The target is a DUF4853 domain-containing protein from Streptomyces, and the sequence shown may be only one domain of it. The binder is a minibinder, a small helical protein of 78 residues.

Target sequence: MGLVILALCVMGCGKMDELGYEPEVRDVDVARRDIKEVSSRILDAVAVKGGKVSPAGAGVSICEPDPEHLYVMRHPWSVSGVPNAELERGMENLRERLPGLGWKITEYGRNNSKARSLQIRAEHTEKPYKVSITWARGESGGEPLISVSVTSSVCFRAPEGTDLSGEY

Starting binder sequence: MEEEEERQRLRRIKLKALYNAVKELRENPEGLNEEEKEMIETIFKFFYFFFEDGDTPDEDEFESRAWLLRRIIRRIRR

Predicted structure:
């Protein structure tokens, strides 16, 4: 009797305290579809003609403190195949259009790296997502691109029976 | 401060290991399907930028591509 109660408390109580909030239960497939839709709206805002969008699926990373039940959805992609002049316009489009899509831009400007890359970081005001965007100019001979990384801003709880190890 | 410097050092080691792994897969694409070959090219372009142009990806930028690479490697090892 007491051992069963203690086990349930240990599983739930300690992990919730470390997280500091109550995670939303969300099917992995629902989160995957939603983050892809969010990315599609960001891609529309980039609006670079002739750009090639990378083929990458959305997937999960585990969350501490409960790696068996908590996850973050991630969707990395890029736009390339056009000159830097077009990618610069894409960054300008994003700066101008992201707020109208519900994003609060928290960082805009050249980063403190050797490359001094122009970056945008933003948090969605209504959906649990954040985004990091970097314009890679390719000055050392790499292909120029805009790198986009949409990530859930909180951990989700997977429904009972979900096998997160398969997504790992 | 020492903890942050050590965390950054370990991250750089991990980043280098992943970059070397993606370079090997790019040069030796046996076992990759067509979609995976294209994903490897995308991950390579991202890491090439980091190491050759002297930029540092933030954790979300890095982990999102590291996840893709680990998924591909896991499938191939099967």
């Amino acid at each position: 009797m007491g051992l069963v109660i203690l086990a349930l408390c240990v599983m739930g109580c300690g992990k919730m305290d470390e997280l500091g909030y109550e995670p939303e239960v969300r099917d992995v497939d629902v989160a995957r579809r939603d983050i892809k839709e969010v990315s599609s709206r960001i891609l529309d805002a980039v609006a670079v003609k002739g750009g090639k969008v990378s083929p990458a699926g959305a997937g999960v990373s585990i969350c501490e403190p409960d790696p068996e039940h908590l996850y973050v959805m991630r969707h990395p992609w890029s736009v390339s195949g056009v000159p830097n002049a077009e990618l610069e316009r894409g960054m300008e489009n994003l700066r101008e259009r992201l707020p109208g899509l519900g994003w609060k831009i928290t960082e805009y400007g050249r980063n403190n790296s050797k490359a001094r890359s122009l970056q945008i970081r933003a948090e969605h005001t209504e959906k649990p997502y954040k985004v990091s965007i970097t314009w890679a100019r390719g000055e050392s001979g790499g292909e120029p691109l805009i790198s986009v990384s949409v990530t859930s801003s909180v951990c989700f709880r997977a429904p009972e029976g979900t096998d997160l190890s398969g997504e790992y | 401060m020492e903890e942050e410097e050590e965390r950054q050092r370990l991250r750089r080691i991990k980043l280098k290991a992943l970059y070397n792994a993606v370079k090997e897969l790019r040069e030796n694409p046996e076992g990759l399907n067509e979609e995976e070959k294209e994903m490897i090219e995308t991950i390579f372009k991202f890491f090439y930028f980091f190491f050759e142009d002297g930029d540092t990806p933030d954790e979300d930028e890095f982990e999102s591509r590291a996840w893709l690479l680990r998924r591909i490697i896991r499938r191939i090892r099967r």

The site on the target is broad and mostly polar. Strands present Ser132, Thr134, Ser147 and Ser149, with the positive charges of Arg74, Arg121 and Lys130 close by. Pro55, Pro76 and Trp77 offer greasier ground, and loops around Lys114 and Ser140 form another edge. The binder meets this surface with its second and third helices and the loop between them.

Nothing here was measured in a lab: the structures are predicted, and each effect is called from how a structure prediction model scores the interface. Each step tests substitutions on the incumbent, the best design so far.

## Step 1: positions 38, 55 and 58

Problem: E38Q + D55E + D58A changes one residue in the binder's second helix and two in the loop after it. Does removing or moving acidic groups help here?

Solution: The set is computed to be unfavorable, and the incumbent stays. Binder Asp58 had a salt bridge with the target's Arg121 and a hydrogen bond to Ser132; Ala58 has neither. Glu55 keeps a hydrogen bond to Ser117 but loses those to Asn111 and Ser113. Gln38 still touches Pro55. A likely reason is that Arg121 is left without its charge partner.

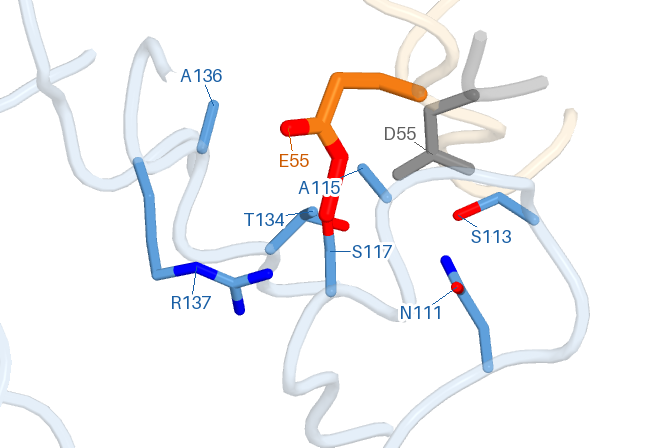
Close-up of D55E, with the old side chain in gray, the new one in orange and the target's Asn111, Ser113, Ala115, Ser117, Thr134, Ala136 and Arg137 in blue. Here and below, any dashes link polar atoms that lie close in one sampled model; a bond that most other predictions lack is treated as absent in the text.

## Step 2: positions 52, 53 and 54

Problem: E52A + D53Y + G54T alters the end of the second helix and the first loop residue. Can a large aromatic replace a small acid at position 53?

Solution: This combination, too, is computed to be unfavorable, so the incumbent is unchanged. Asp53's side chain had hydrogen bonds to the target's backbone at Gly138, Glu139 and Ser140. Tyr53 lies against Lys114, Ala115, Glu139 and Ser140, with a hydrogen bond to Glu139 only. The backbone links from 53 to Ala115 and from 54 to Lys114 also disappear, though Thr54 has a new hydrogen bond to Lys114. Tyrosine's bulk probably fits poorly where a compact acid sat.

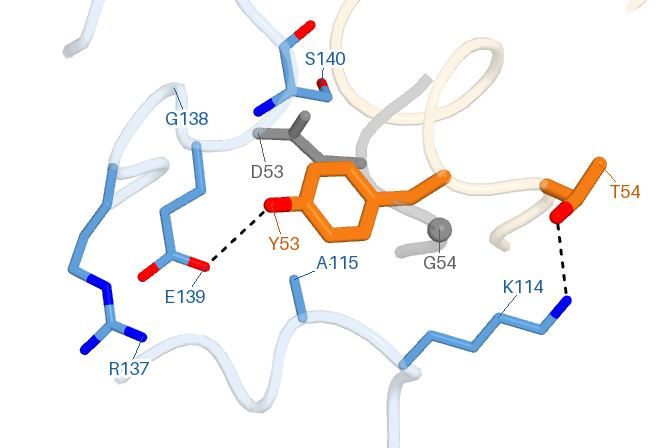
Close-up of D53Y and G54T, with the target's Lys114, Ala115, Arg137, Gly138, Glu139 and Ser140.

## Step 3: positions 52 and 53

Problem: E52L + D53N returns to the end of the second helix. Asparagine is close to aspartate in size but has no charge. Is size enough?

Solution: Computed to be unfavorable, the pair is dropped. Asn53 merely sits near the target's Lys114, Ala115 and Ser140, without the hydrogen bonds Asp53 had. Leu52 lies near Ser140 and Gly141, and the backbone hydrogen bond from 52 to Ser140 is gone. The missing negative charge at 53 may matter, but Leu52 came with it, so the blame cannot be divided.

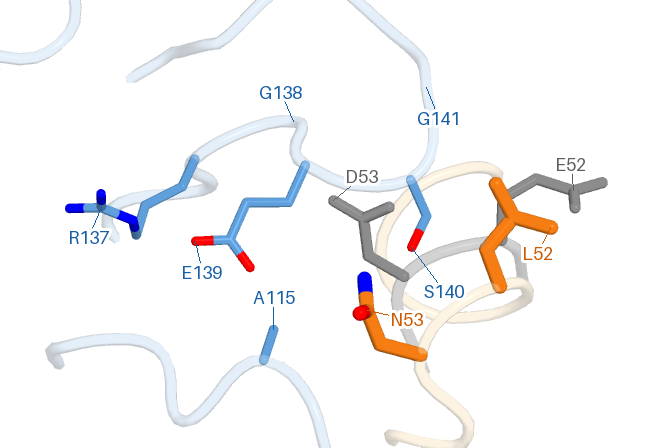
Close-up of D53N and E52L, with the target's Ala115, Arg137, Gly138, Glu139, Ser140 and Gly141.

## Step 4: positions 49, 58 and 65

Problem: F49L + D58N + R65S trims side chains in the second helix, the loop and the third helix. How much does the interface rely on their size and charge?

Solution: The set is computed to be strongly unfavorable; the incumbent remains. Arg65 had touched the target's Pro76 and formed hydrogen bonds around Trp77, Ser147, Val148 and Ser149, whereas Ser65 makes no lasting contact. Asn58 keeps its hydrogen bond to Ser132 but not the salt bridge with Arg121. Leu49 still meets Ala136, exchanging Ala115 for Leu145. Serine is probably too short to replace arginine's reach.

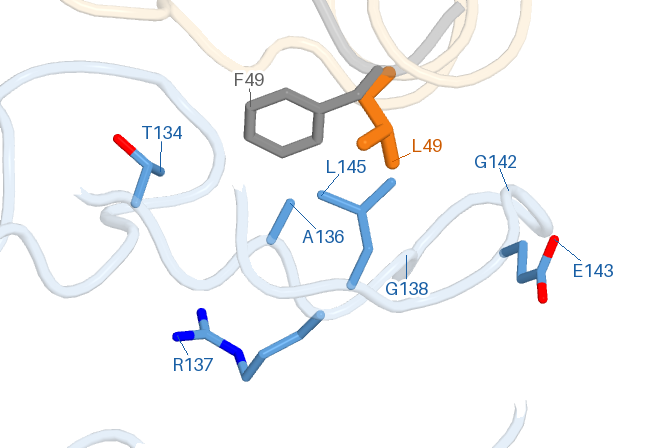
Close-up of F49L, with the target's Thr134, Ala136, Arg137, Gly138, Gly142, Glu143 and Leu145.

## Step 5: positions 46, 61 and 65

Problem: F46Q + E61N + R65H puts a polar side chain in the second helix and two smaller ones in the third. Would these suit the serine-rich strands?

Solution: No gain appears: the trio is computed to be unfavorable and is not kept. Gln46 swaps Phe46's contact with the target's Ser147 for a hydrogen bond. Asn61 also bonds to Ser147 and rests on Ser149, giving up Ser132 and Thr134. His65 retains Pro76 but none of Arg65's hydrogen bonds, plausibly because it is shorter.

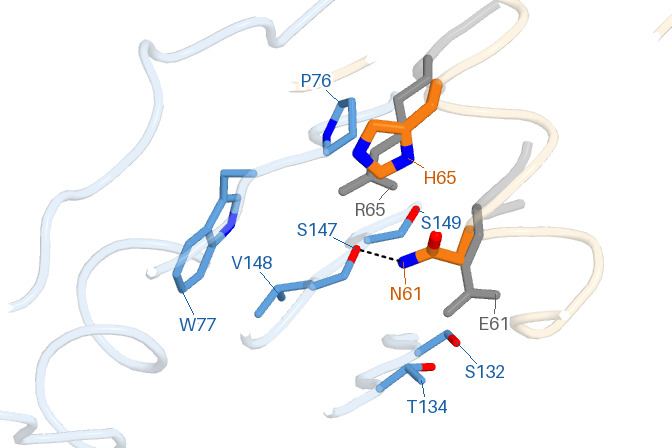
Close-up of R65H and E61N, with the target's Pro76, Trp77, Ser132, Thr134, Ser147, Val148 and Ser149.

## Step 6: positions 38, 55 and 56

Problem: E38K + D55I + T56N reverses a charge in the second helix and changes two loop neighbors. Can a greasy side chain serve at 55?

Solution: Here the change is computed to be strongly unfavorable, and the incumbent holds. Asp55 had hydrogen bonds to the target's Asn111, Ser113 and Ser117; Ile55 only lies near that region. Asn56 gains contact with Ser113, and Lys38 still rests on Pro55. Isoleucine cannot hydrogen-bond through its side chain, a likely cost in this polar pocket.

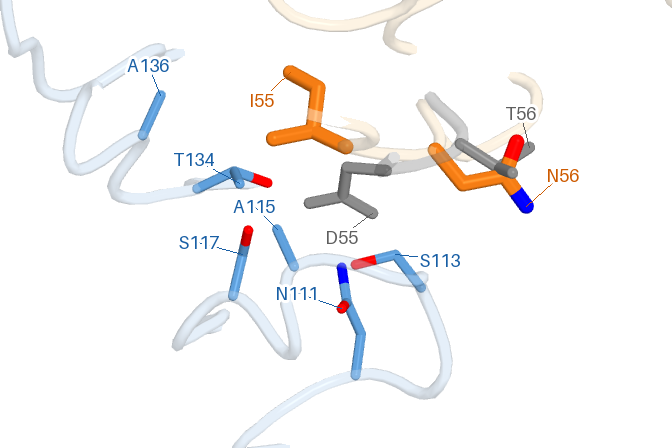
Close-up of D55I and T56N, with the target's Asn111, Ser113, Ala115, Ser117, Thr134 and Ala136.

## Step 7: positions 60, 61 and 65

Problem: D60W + E61N + R65H reworks the face of the third helix. Could a broad aromatic at 60 make up for a lost acid?

Solution: The answer is computed to be unfavorable, so nothing carries forward. Asp60 had salt bridges with the target's Arg74 and Lys130. Trp60 covers Arg121, Lys130, Val131 and Ser132 but pairs with neither charge, which may be the cost. Asn61 bonds to Ser147, and His65 is left only near Pro76 and Ser147.

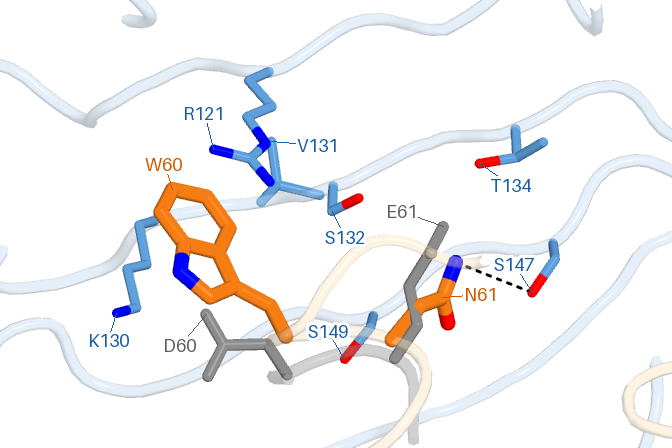
Close-up of D60W and E61N, with the target's Arg121, Lys130, Val131, Ser132, Thr134, Ser147 and Ser149.

## Step 8: positions 38 and 55

Problem: E38R + D55N tests a positive charge in the second helix and a neutral relative of aspartate in the loop. Does position 55 need its charge?

Solution: As computed, the pair is unfavorable, leaving the incumbent in place. Asn55 keeps the hydrogen bond to the target's Ser117 but loses those to Asn111 and Ser113. Arg38 touches Pro55 just as Glu38 did. The thinner bonding at 55 is the likelier cause, though the two substitutions were not separated.

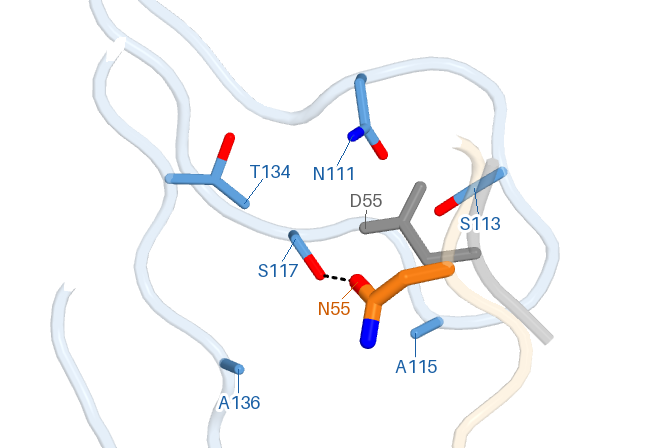
Close-up of D55N, with the target's Asn111, Ser113, Ala115, Ser117, Thr134 and Ala136.

## Step 9: positions 52, 60 and 65

Problem: E52K + D60E + R65F reverses a charge in the second helix, lengthens an acid in the third, and places an aromatic ring at 65. What happens when Arg65's hydrogen bonds are traded for a ring?

Solution: The set is computed to be favorable and becomes the new incumbent. Phe65 rests on the target's Pro76, Trp77 and Ser147. Glu60 preserves the salt bridges with Arg74 and Lys130. Lys52 sits near Ser140, without the former backbone hydrogen bond. A large nonpolar ring probably suits the Pro76 and Trp77 surface, but the three substitutions share the credit.

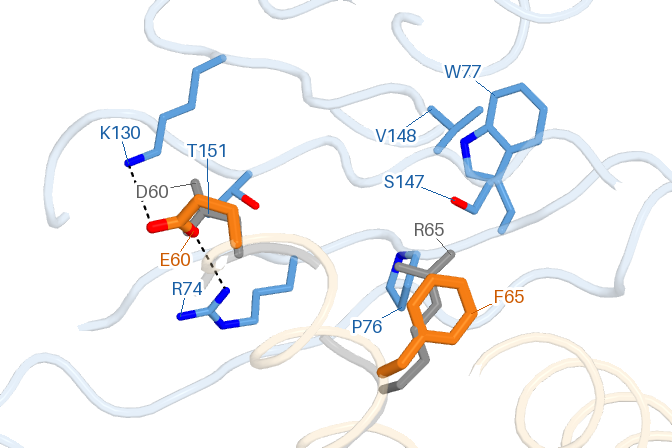
Close-up of R65F and D60E, with the target's Arg74, Pro76, Trp77, Lys130, Ser147, Val148 and Thr151.

## Step 10: positions 58 and 60

Problem: D58E + E60L lengthens the loop acid and replaces the helix acid with a greasy residue. Which matters more at 60, contact area or charge?

Solution: Together they are computed to be unfavorable, and the incumbent is retained. Glu58 keeps both the salt bridge with the target's Arg121 and the hydrogen bond to Ser132. Leu60 spreads over Lys130, Ser132, Ser149 and Thr151, yet the salt bridges with Arg74 and Lys130 vanish. Losing that charge pairing is the plainest explanation.

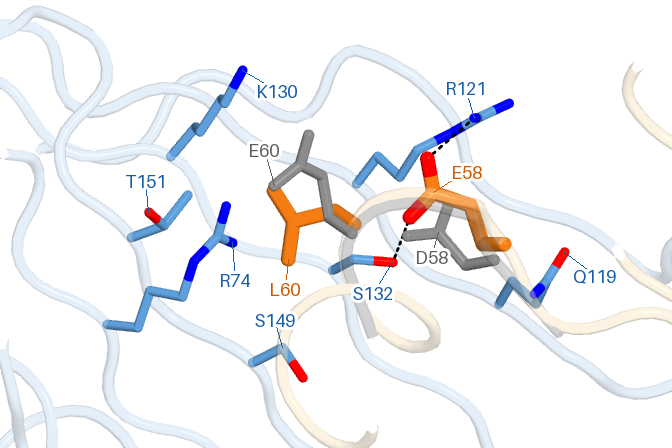
Close-up of E60L and D58E, with the target's Arg74, Gln119, Arg121, Lys130, Ser132, Ser149 and Thr151.

## Step 11: positions 61 and 74

Problem: E61K + R74N changes two residues of the third helix, one central and one near its end. Can lysine do glutamate's job at 61?

Solution: It is computed to be unfavorable to make this pair of changes, so they are set aside. Lys61 still has hydrogen bonds to the target's Ser132 and Thr134, but not to Ser147. Binder Arg74 had a hydrogen bond to the backbone of Tyr168; Asn74 touches nothing steadily, probably because it is shorter.

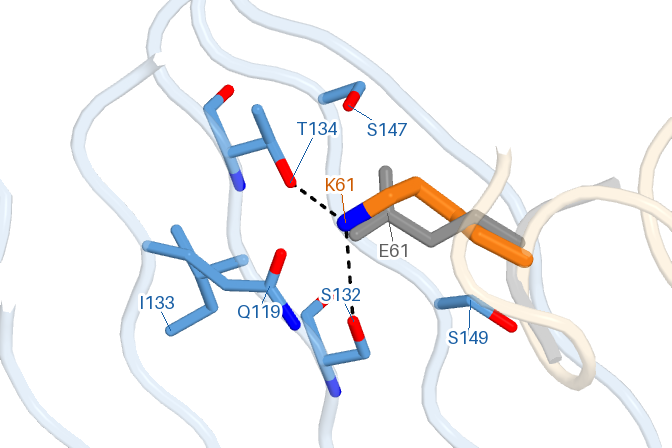
Close-up of E61K, with the target's Gln119, Ser132, Ile133, Thr134, Ser147 and Ser149.

## Step 12: positions 58, 60 and 61

Problem: D58A + E60R + E61D removes one acid, reverses another and shortens a third, in the loop and third helix. Can the site absorb all three?

Solution: The combination is computed to be strongly unfavorable; the incumbent stands. The model gives no binding pose it trusts, so the new contacts cannot be read. Before the change, Asp58 paired with the target's Arg121, and Glu60 with Arg74 and Lys130. Arg60 would bring a positive charge to positive neighbors, a plausible source of repulsion.

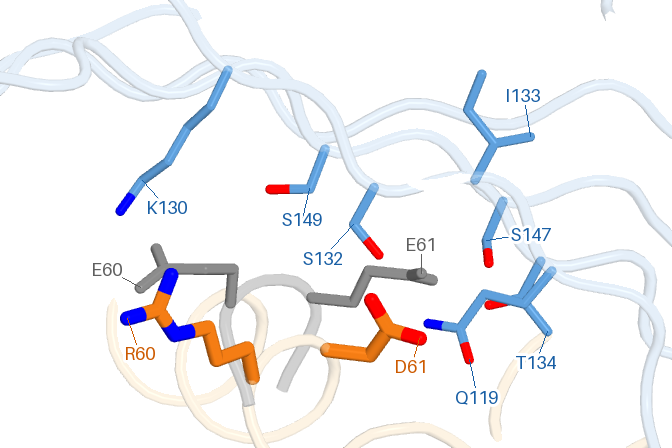
Close-up of E61D and E60R, laid onto the earlier design's pose, with the target's Gln119, Lys130, Ser132, Ile133, Thr134, Ser147 and Ser149.

## Step 13: positions 46 and 61

Problem: F46Y + E61A adds a hydroxyl in the second helix and cuts a side chain back in the third. What is Glu61 worth?

Solution: The pair is computed to be neutral, and the incumbent is kept. Tyr46 touches the target's Ser147 as Phe46 did. Ala61 lies near Ser132 and Ser149, without Glu61's hydrogen bonds to Ser132, Thr134 and Ser147. The contacts alone do not explain why that loss goes unpunished.

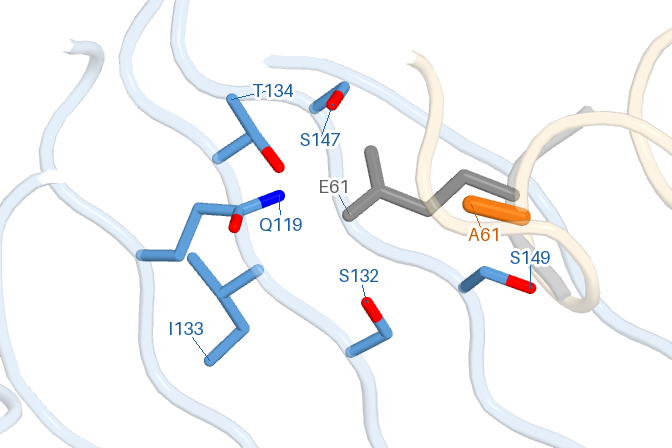
Close-up of E61A, with the target's Gln119, Ser132, Ile133, Thr134, Ser147 and Ser149.

## Step 14: positions 60 and 61

Problem: E60Q + E61Y keeps the length at 60 without the charge, and sets a large aromatic at 61 in the third helix. Do more contacts mean a better design?

Solution: Not in this case, which is computed to be strongly unfavorable, so the incumbent persists. Tyr61 touches the target from Ser132 to Thr134 and from Ser147 to Ser149, with several hydrogen bonds. Gln60 bonds to Ser149 and Thr151 but loses its salt bridges with Arg74 and Lys130. That lost charge may outweigh the added contact.

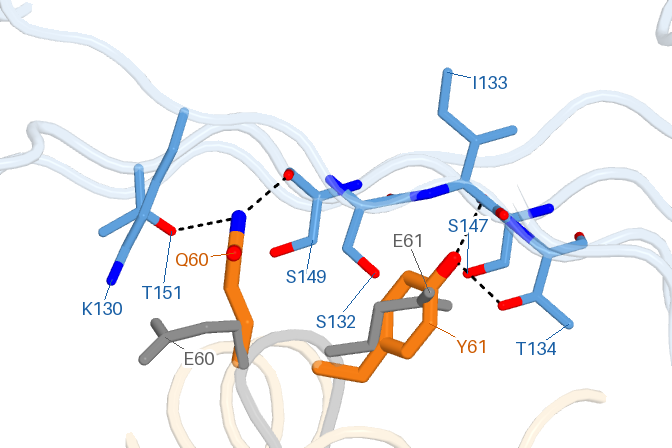
Close-up of E61Y and E60Q, with the target's Lys130, Ser132, Ile133, Thr134, Ser147, Ser149 and Thr151.

## Step 15: positions 50 and 61

Problem: F50Y + E61Q adds a hydroxyl in the second helix and neutralizes an acid in the third. Does 61 need a charge, or only polarity?

Solution: This pair is computed to be favorable and becomes the incumbent. Gln61 has hydrogen bonds to the target's Thr134 and Ser147 and to the backbone of Ser132 and Ser147. Phe50 had no steady contact, and Tyr50 only comes near Thr134. A long, neutral, polar side chain seems to suit these strands, although F50Y may contribute.

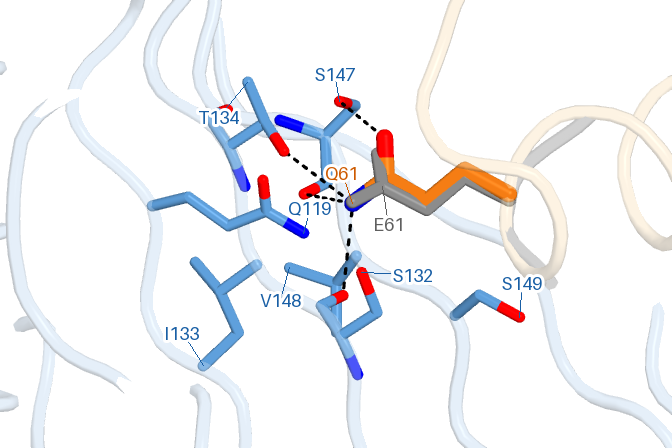
Close-up of E61Q, with the target's Gln119, Ser132, Ile133, Thr134, Ser147, Val148 and Ser149.

## Step 16: positions 35, 46 and 65

Problem: E35G + F46D + F65N strips side chains from the second helix and the ring from the third. Can polar groups stand in for the aromatics?

Solution: The result is computed to be strongly unfavorable, and the incumbent does not change. Phe65 had rested on the target's Pro76, Trp77 and Ser147; Asn65 only lies near Pro76. Asp46 replaces Phe46's contact with Ser147 by a hydrogen bond. Gly35 loses Pro55. The missing nonpolar surface is a likely reason, with no way to apportion it.

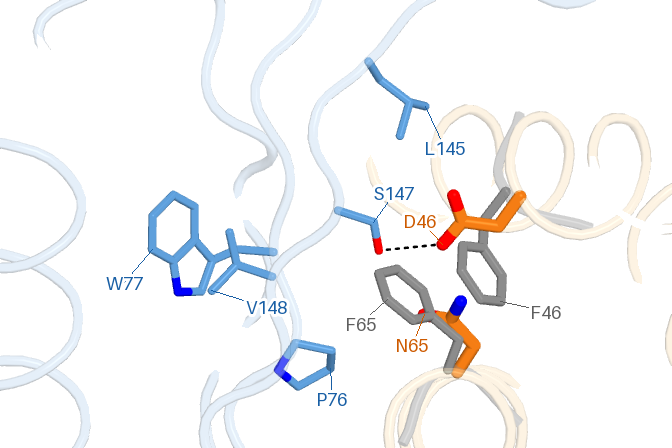
Close-up of F65N and F46D, with the target's Pro76, Trp77, Leu145, Ser147 and Val148.

## Step 17: positions 61 and 78

Problem: Q61I + R78Q puts a greasy residue in the middle of the third helix and removes a charge at the binder's tail. Can shape replace hydrogen bonding at 61?

Solution: The swap is computed to be unfavorable, and the incumbent stays. Ile61 touches the target's Ser132, Ile133, Thr134, Ser147 and Ser149 but has none of Gln61's hydrogen bonds, a probable loss among polar neighbors. Arg78 had only been close to Gly166 and Tyr168, and Gln78 makes no steady contact.

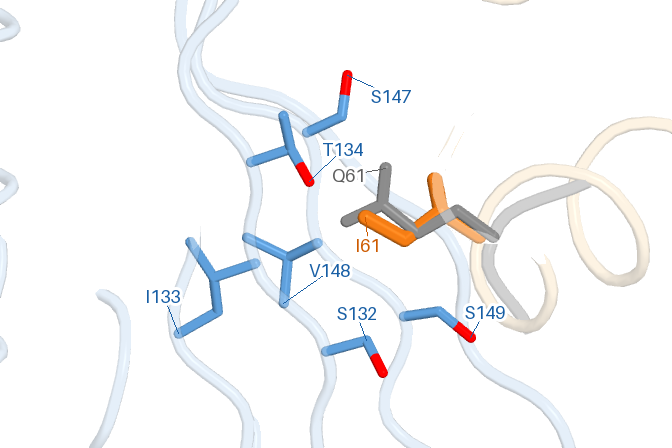
Close-up of Q61I, with the target's Ser132, Ile133, Thr134, Ser147, Val148 and Ser149.

## The best design

The overall best is the incumbent from step 15, which carries E52K, D60E, R65F, F50Y and E61Q. Against the start it is computed to be strongly favorable, with a confidently predicted interface.

Final binder sequence: MEEEEERQRLRRIKLKALYNAVKELRENPEGLNEEEKEMIETIFKFFYFYFKDGDTPDEEQFESFAWLLRRIIRRIRR

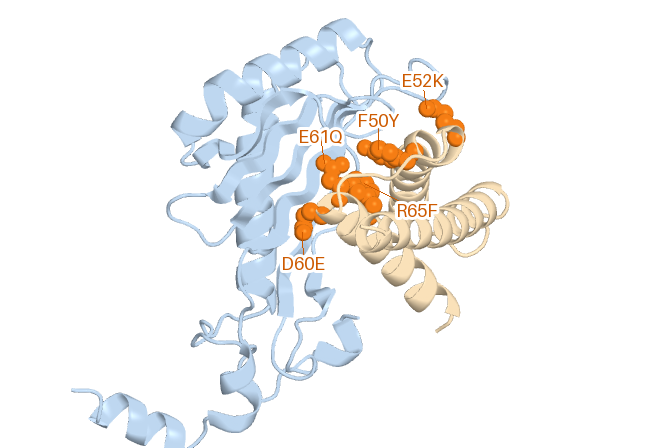
The whole final complex, with the target in pale blue, the binder in pale orange and the side chains that differ from the start as orange spheres.

## What this target wants from a binder

The predictions favor an acid at 60, facing the target's Arg74 and Lys130. Glutamate is in the best design, while every set with tryptophan, leucine, arginine or glutamine there fares worse. Position 58 also favors an acid, opposite Arg121. Sets with alanine or asparagine lose; one with glutamate does too, but it keeps the contacts and came with E60L.

At 65, the predictions favor a large nonpolar ring against Pro76 and Trp77; serine, histidine and asparagine all appear in losing sets. At 61, among Ser132, Thr134 and Ser147, they favor a long, neutral, polar side chain. Alanine there looks neutral beside F46Y, so this position may be more forgiving than its contacts suggest.

Aspartate looks best at 55, near Asn111, Ser113 and Ser117, and at 53, near Gly138 to Ser140, since no replacement tried at either belongs to a winning set. Phenylalanine suits 46, by Ser147, where tyrosine seems tolerated but glutamine and aspartate sit in losing sets. Position 38 keeps touching Pro55 whatever it carries, so its preference stays open.

What to avoid, then, is giving up a charge pair for extra contact, placing positive charge beside Arg74 and Lys130, or putting greasy side chains where the target offers hydrogen bonds. Because most substitutions were tested in groups, these are leanings of the predictions, not proven rules.